# Mutations in a minibinder against a PemK/MazF family toxin

The target was a type II toxin-antitoxin system PemK/MazF family toxin from Coriobacteriia.

Target sequence: MTSSTPRLEQWEVWIAYVRFADNPNKGKARPVLVYNEDGDAYLCFKITSKIGDTPFKSIVLDDWKSLGLAKRSRLQLEPQYKIAKSEFGTRIGKASSELASRIEAEFRKLNGSTPS

Starting binder sequence: MSEFEELKKLIEEDVELGKEYVKELRKNGSKKEKLKFYIFLISIEDIFDEFFPEPEEGMKKFIEKMSEEEKKQFEEVMKKFEEMMKEFEEAMKQ

The predicted pose of the binder on its target:
Amino acid sequence: MTSSTPRLEQWEVWIAYVRFADNPNKGKARPVLVYNEDGDAYLCFKITSKIGDTPFKSIVLDDWKSLGLAKRSRLQLEPQYKIAKSEFGTRIGKASSELASRIEAEFRKLNGSTPS
Amino acid sequence: MSEFEELKKLIEEDVELGKEYVKELRKNGSKKEKLKFYIFLISIEDIFDEFFPEPEEGMKKFIEKMSEEEKKQFEEVMKKFEEMMKEFEEAMKQ
């Protein structure tokens, strides 16, 4: 039958292929933080090393070394990226429970302020 | 801070961090150190991809806005960046 592959776990940091939001025919490998499973894919937050001005709600990752990153980065809370399992490459880390709590708090503020 | 100063600062930081990674690789060139370099290369590309989402046109427009002093500073920092990358390529062969 089908071989079982382990699921990615919430709060893991992976290198994955991420398509550009404004040009989804193109993309690049970059670190992402796994948030939730959605079918055969995962909803993820993009991690970027461009710290400067941004229109996106984000969290600066001061503990980037413990996450397996190579330099100071920020976690972009919007948009989320739906990434197929086959597009994940290498697991490089996992967020601490403290960081996870910060992300949940900030993400809830963003989503809780938007009426349906 | 101006867009030029922000970009210059980020490139300068990458040059210094890259030099430290090269030193580590030369001391202990394990597969784990090579993985760190791969992740570092991805992070460096973020700077250019997000500053210049339209690569050729964006870069040209960015350079056209620079003063002559800024162009000289940009050329100097890019030379340091290219030298760091060359040192890394040499270290990877060892």

All structures and mutational effects described here came from computation, and none was measured experimentally.

## D to F at position 14 and I to R at position 39

The starting design served as the first reference. Its D14, in helix 1, formed a salt bridge with target K71, while I39, in helix 2, lay against target L69, A70 and I92. Together, the mutations were expected to reduce affinity greatly and were discarded. The mutant could not be placed reliably on the target. Losing a charge pair and pushing a charge into a hydrophobic patch were both plausible causes.

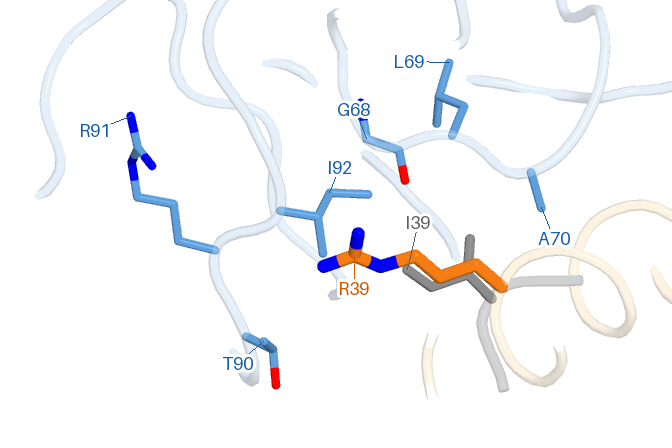
I to R at position 39, overlaid on the reference pose near target L69, A70 and I92, with the old side chain gray, the new one orange and target residues blue. The close-ups each come from a single predicted structure, whose polar contacts are dashed; the text follows the consensus of the predictions, so the two can differ.

## V to I at position 22

Binder V22, in helix 1, had no consistent contact with the target. Computed binding was essentially unchanged with isoleucine, and valine was retained. The extra methyl group found no partner on the toxin, which probably explained the indifference.

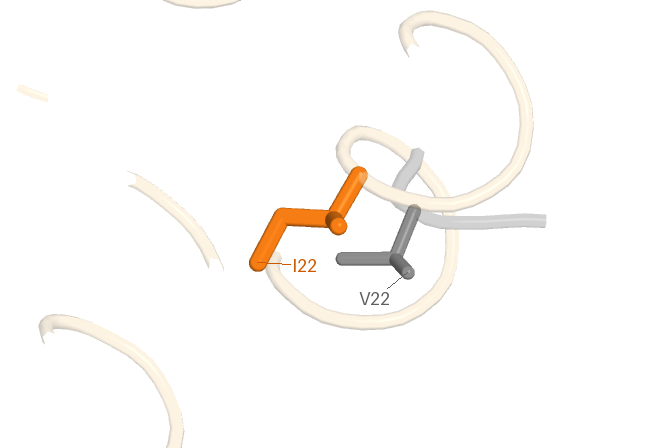
V to I at position 22, with no target residue close enough to draw.

## K to I at position 36

Binder K36, in helix 2, only grazed target A70. The isoleucine mutant outperformed the reference in silico and replaced it. I36 made equally marginal contact, so the contacts did not explain the gain. Removing a positive charge may have suited a target surface rich in lysine and arginine.

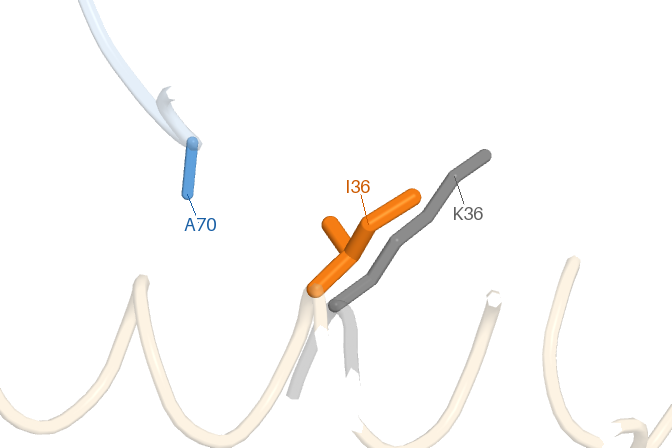
K to I at position 36, beside target A70.

## E to K at position 89

Binder E89 sat in helix 4 and did not engage the target. Reversing its charge was predicted to be neutral, and the mutation was not kept. The lysine also stayed clear of the toxin, presumably too far away for its charge to matter.

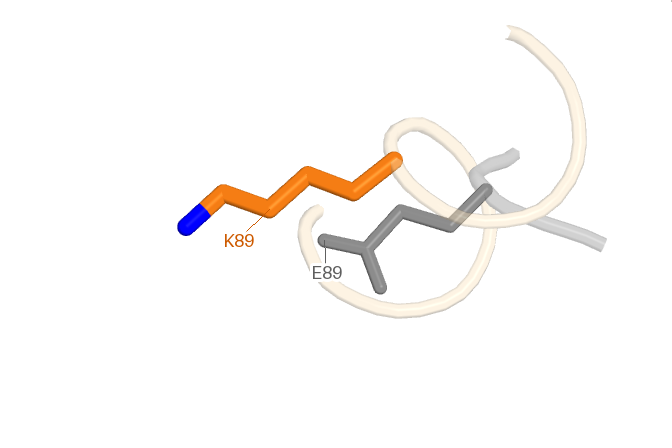
E to K at position 89, with no target residue within drawing range.

## L to E at position 17 and E to V at position 45

Binder L17, in helix 1, rested against target K71, and E45, in helix 2, formed a salt bridge with target K28. Computed binding went down sharply, and the reference stood. E17 paired with target K71, but V45 held target K28 only through a backbone hydrogen bond. Elsewhere, binder E50 gained a salt bridge to target K46, and binder Y21 lost its packing against target A70. The new charge pairs apparently could not replace what was lost, although neither mutation could be blamed individually.

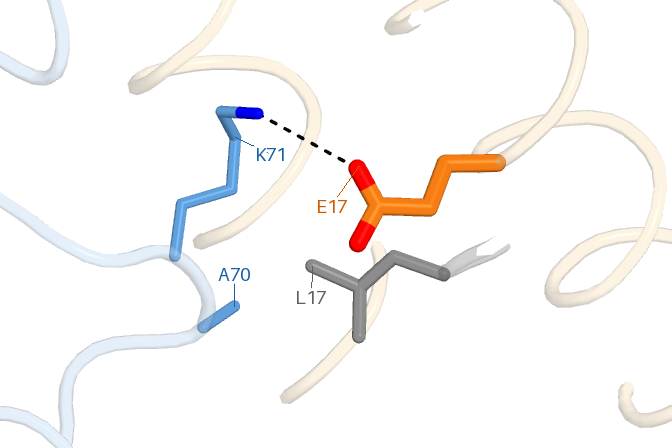
L to E at position 17, with target A70 and K71.

## Y to I at position 21

Binder Y21, in helix 1, covered target A70 and hydrogen-bonded to its backbone. Isoleucine was predicted to destabilize the complex and was rejected. I21 made no lasting target contact, probably because it was shorter and lacked the hydroxyl. A new contact between binder L35 and target I92 did not appear to compensate.

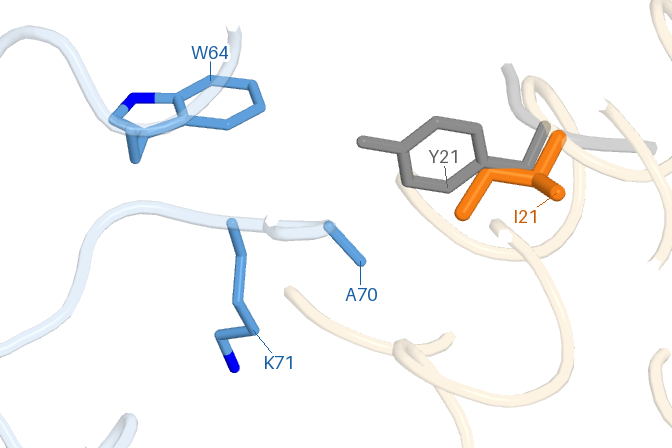
Y to I at position 21, with target W64, A70 and K71.

## S to N at position 43

Binder S43, in helix 2, made a backbone hydrogen bond to target S49 and sat against target K71. The asparagine mutant underperformed severely in silico and was dropped. No dependable binding arrangement emerged. The close approach of the helix to the target here may have left too little room for an amide side chain.

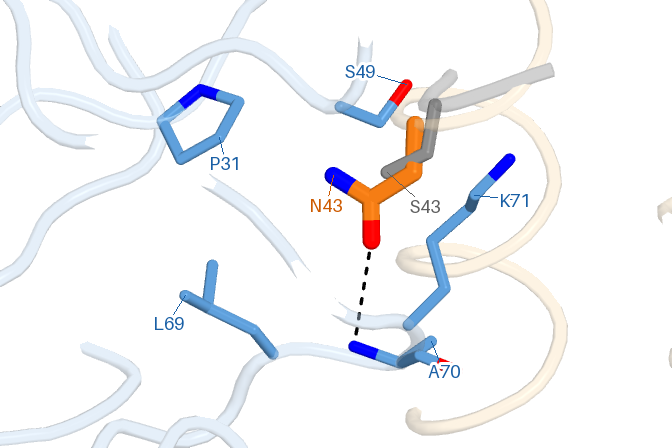
S to N at position 43, among target P31, S49, L69, A70 and K71.

## I to F at position 42

Binder I42, in helix 2, nestled against target I15, A29 and R30. Phenylalanine was expected to hurt, so isoleucine stayed. The ring preserved contact with I15 and A29 but lost R30, suggesting that side-chain shape mattered here as well as hydrophobicity.

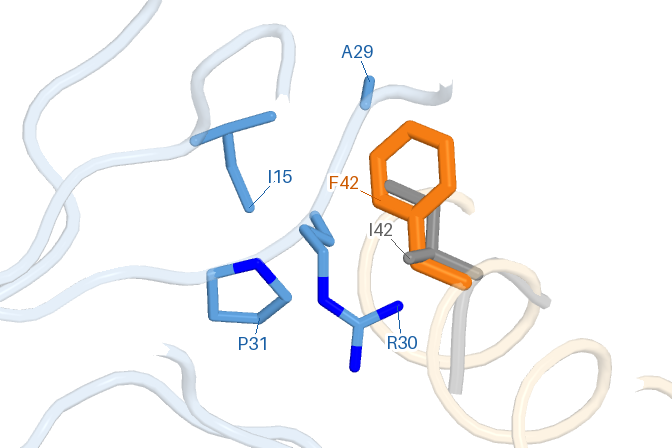
I to F at position 42, with target I15, A29, R30 and P31.

## L to W at position 17

Binder L17, which leaned on target K71, was next mutated alone. Tryptophan was predicted to destabilize the complex strongly and was not adopted. The position of this mutant on the toxin was uncertain. Although aromatic rings can stack against lysine, the bulky indole may not have fitted the space that leucine occupied.

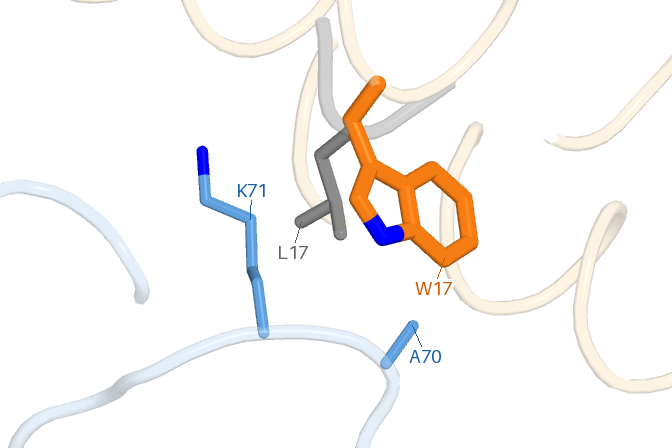
L to W at position 17, near target A70 and K71.

## D to S at position 49

Binder D49, in helix 2, formed a salt bridge with target K28. With serine, computed binding stayed about level, and the reference was unchanged. The serine only brushed K28. The lost bridge was perhaps dispensable because binder E45 and D46 already paired with the same lysine.

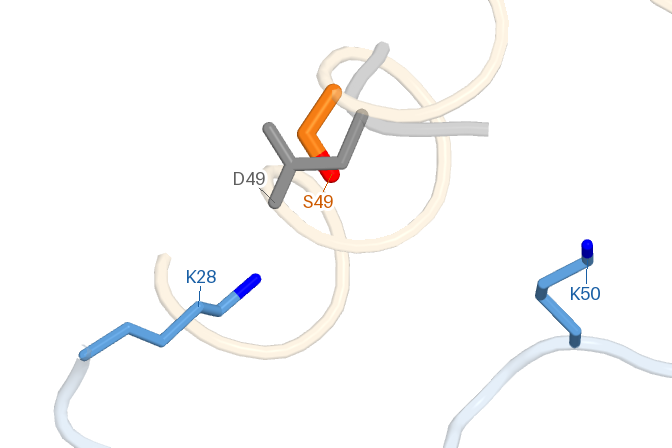
D to S at position 49, with target K28 and K50.

## L to F at position 17

Phenylalanine replaced binder L17, the aliphatic neighbor of target K71. The mutation was expected to reduce affinity and was set aside. F17 did not maintain contact with the target. Taken with the tryptophan mutant, this suggested that rigid rings fitted beside the lysine less well than leucine, with the larger ring costing more.

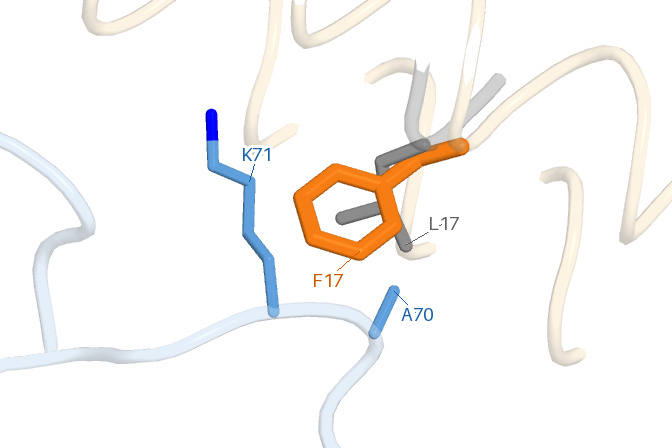
L to F at position 17, alongside target A70 and K71.

## Y to F at position 21 and E to D at position 50

Binder Y21 lay over target A70 and hydrogen-bonded to its backbone, while E50, in helix 2, touched target K50. The double mutant underperformed in silico, and neither mutation was kept. F21 still met A70 but lacked the hydrogen bond, and D50 still met K50. Loss of the hydroxyl was a likely cause, consistent with the earlier isoleucine mutant at position 21, but the shorter acid could also have contributed.

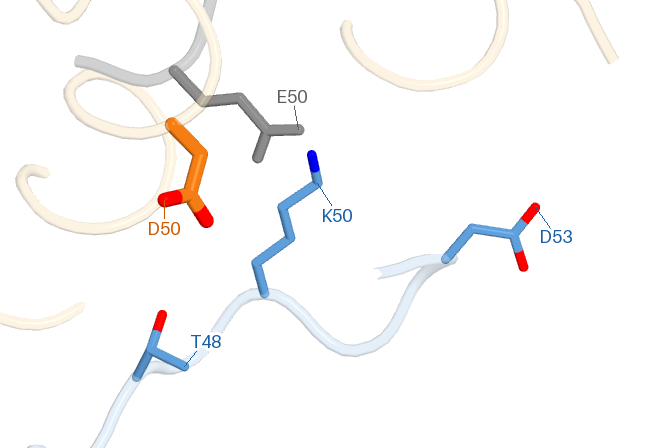
E to D at position 50, with target T48, K50 and D53.

## S to A at position 43 and D to E at position 49

Binder S43 contacted target K71 and made a backbone hydrogen bond to target S49, while binder D49 paired with target K28. The mutations were together expected to enhance affinity, and both entered the reference. A43 preserved the contacts of serine, which evidently needed no hydroxyl. E49 kept the salt bridge and also lay along K28, while binder I42 lost contact with target A29. The longer reach of glutamate or the higher helix propensity of both new residues may have helped, but their contributions were not separated.

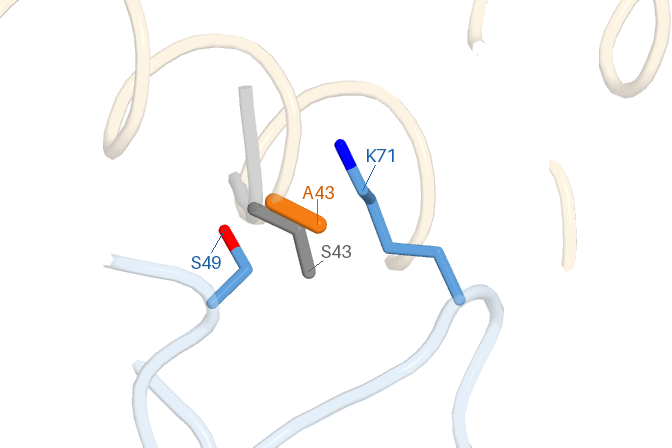
S to A at position 43, with target S49 and K71.

## A to S at position 43 and E to R at position 50

In the new reference, binder A43 contacted target S49 and K71, and E50 hydrogen-bonded to the backbone of target I51 and G52. Computed binding went down steeply for this mutant, which was discarded. The restored serine made the same contacts as alanine, whereas R50 bonded to I51 but no longer to G52. Arginine was plausibly repelled by target K50, although the return to serine may have shared the cost.

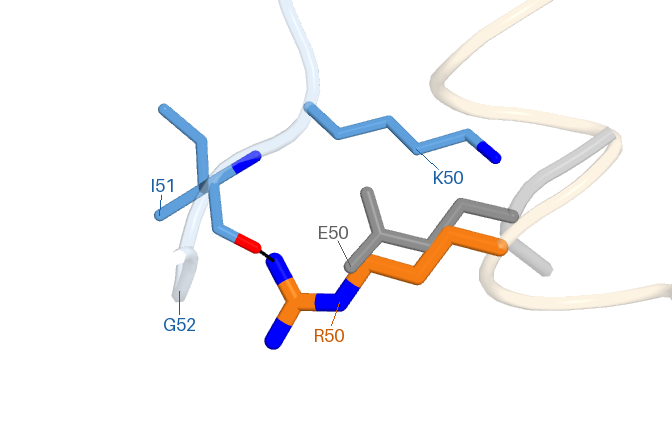
E to R at position 50, with target K50, I51 and G52.

## F to K at position 40

Binder F40, in helix 2, pressed against target A70. Lysine was expected to hurt badly, and phenylalanine was retained. The modelled complex was too uncertain for contacts to be assigned. The mutation probably removed nonpolar cover from A70 and brought a like charge near target K71, and it may also have disturbed the binder's own packing.

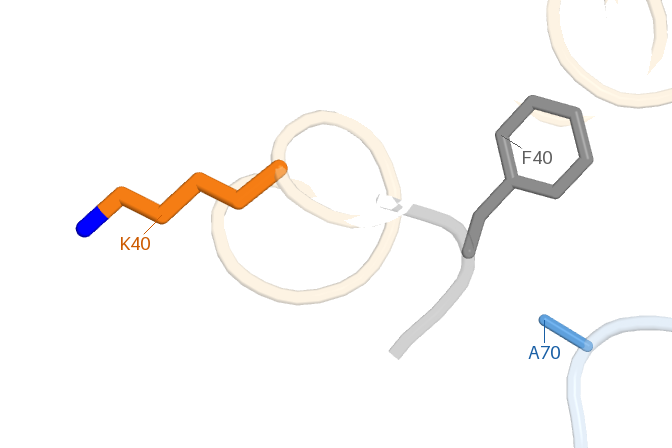
F to K at position 40, overlaid on the reference pose beside target A70.

## L to F at position 10

Binder L10, in helix 1, made a hydrophobic contact with target I51. The phenylalanine mutant performed about as well as the reference in silico and was not carried forward. F10 only skimmed I51, suggesting that close packing at this position contributed little.

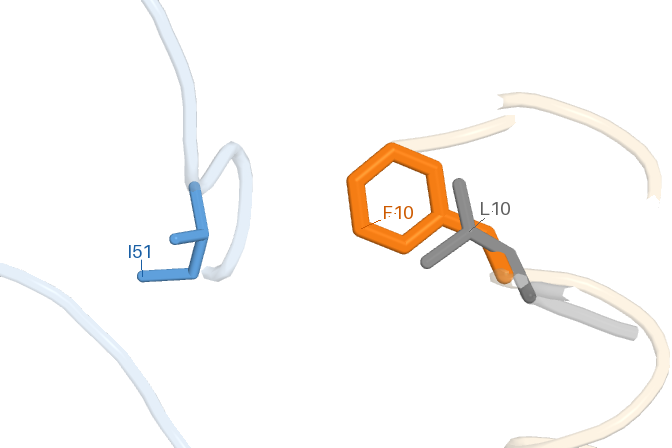
L to F at position 10, next to target I51.

## E to Q at position 50

Binder E50, hydrogen-bonded to the backbone of target I51 and G52, was exchanged for its neutral amide counterpart. The mutation was predicted to stabilize the complex, and this mutant became the reference. Q50 kept the bond to I51, lost that to G52, and settled against target K50 and I51. Binder D14 and F40 also gained packing against target K71. Glutamine can both donate and accept hydrogen bonds and is less costly to bury than glutamate, which may have allowed a closer fit to this loop.

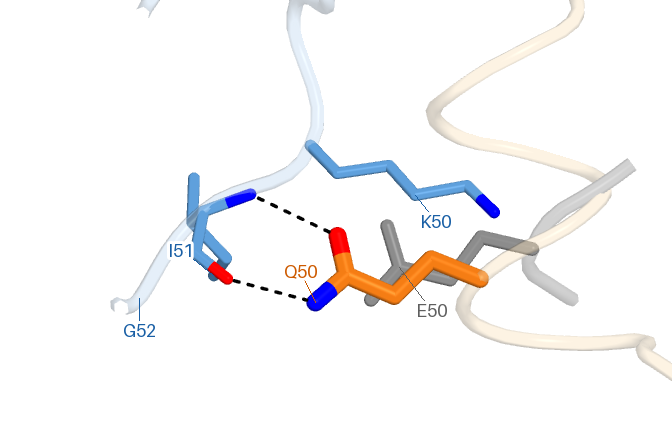
E to Q at position 50, with target K50, I51 and G52.

## E to N at position 33

Binder E33, early in helix 2, had no persistent partner on the target. Asparagine left predicted affinity much the same and was not kept. N33 likewise stayed out of the interface. Binder F40 lost its contact with target K71, apparently at little cost.

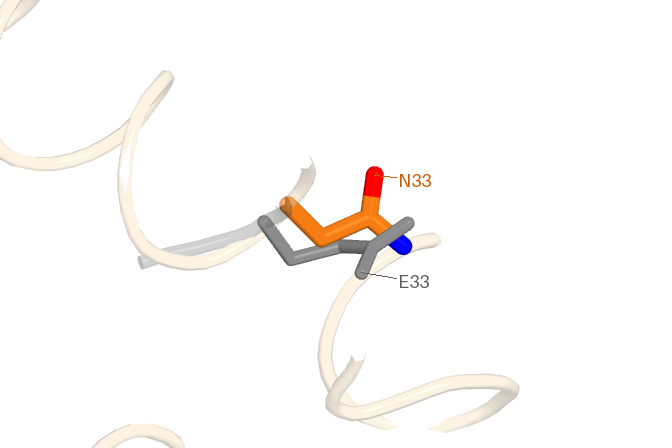
E to N at position 33, with no target residue near enough to show.

## The resulting design and the preferences of the target

The best design carried K to I at position 36, S to A at position 43, D to E at position 49 and E to Q at position 50. It far outperformed the starting design in silico, and its interface was predicted with confidence.

Final binder sequence: MSEFEELKKLIEEDVELGKEYVKELRKNGSKKEKLIFYIFLIAIEDIFEQFFPEPEEGMKKFIEKMSEEEKKQFEEVMKKFEEMMKEFEEAMKQ

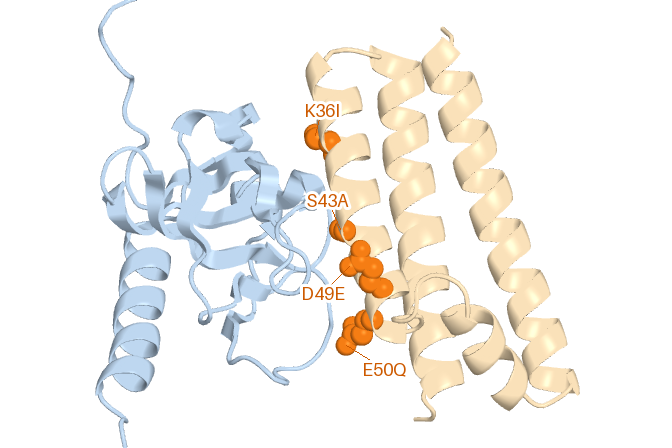
The whole final complex, with the target pale blue, the binder pale orange and side chains that differed from the start as orange spheres.

The predictions favored a binder that surrounded the target loop at A70 and K71 with well-fitted side chains. These were leucine at position 17, tyrosine with its hydrogen-bonding hydroxyl at 21, phenylalanine at 40 and a small residue such as alanine at 43, with binder D14 supplying a countercharge to K71. Alongside, binder I39 covered the hydrophobic patch of target I15, L69, A70 and I92, and binder I42 met target R30.

The polar side of the modelled interface paired acids at binder positions 45, 46 and 49 with target K28, although the acid at 49 appeared dispensable. Binder D46 also engaged target R30, T48 and S49, but was never mutated. Neutral glutamine was preferred at position 50, against target K50 and I51, and isoleucine was preferred to lysine at 36. The mutations tried at positions 10, 22, 33 and 89 made little difference.

The predictions disfavored aromatic rings at binder positions 17 and 42, isoleucine at 21, asparagine at 43 and lysine at 40. Arginine at 39 or 50 also fared poorly, though only double mutants tested it, which suggested keeping new positive charge away from this basic face of the toxin.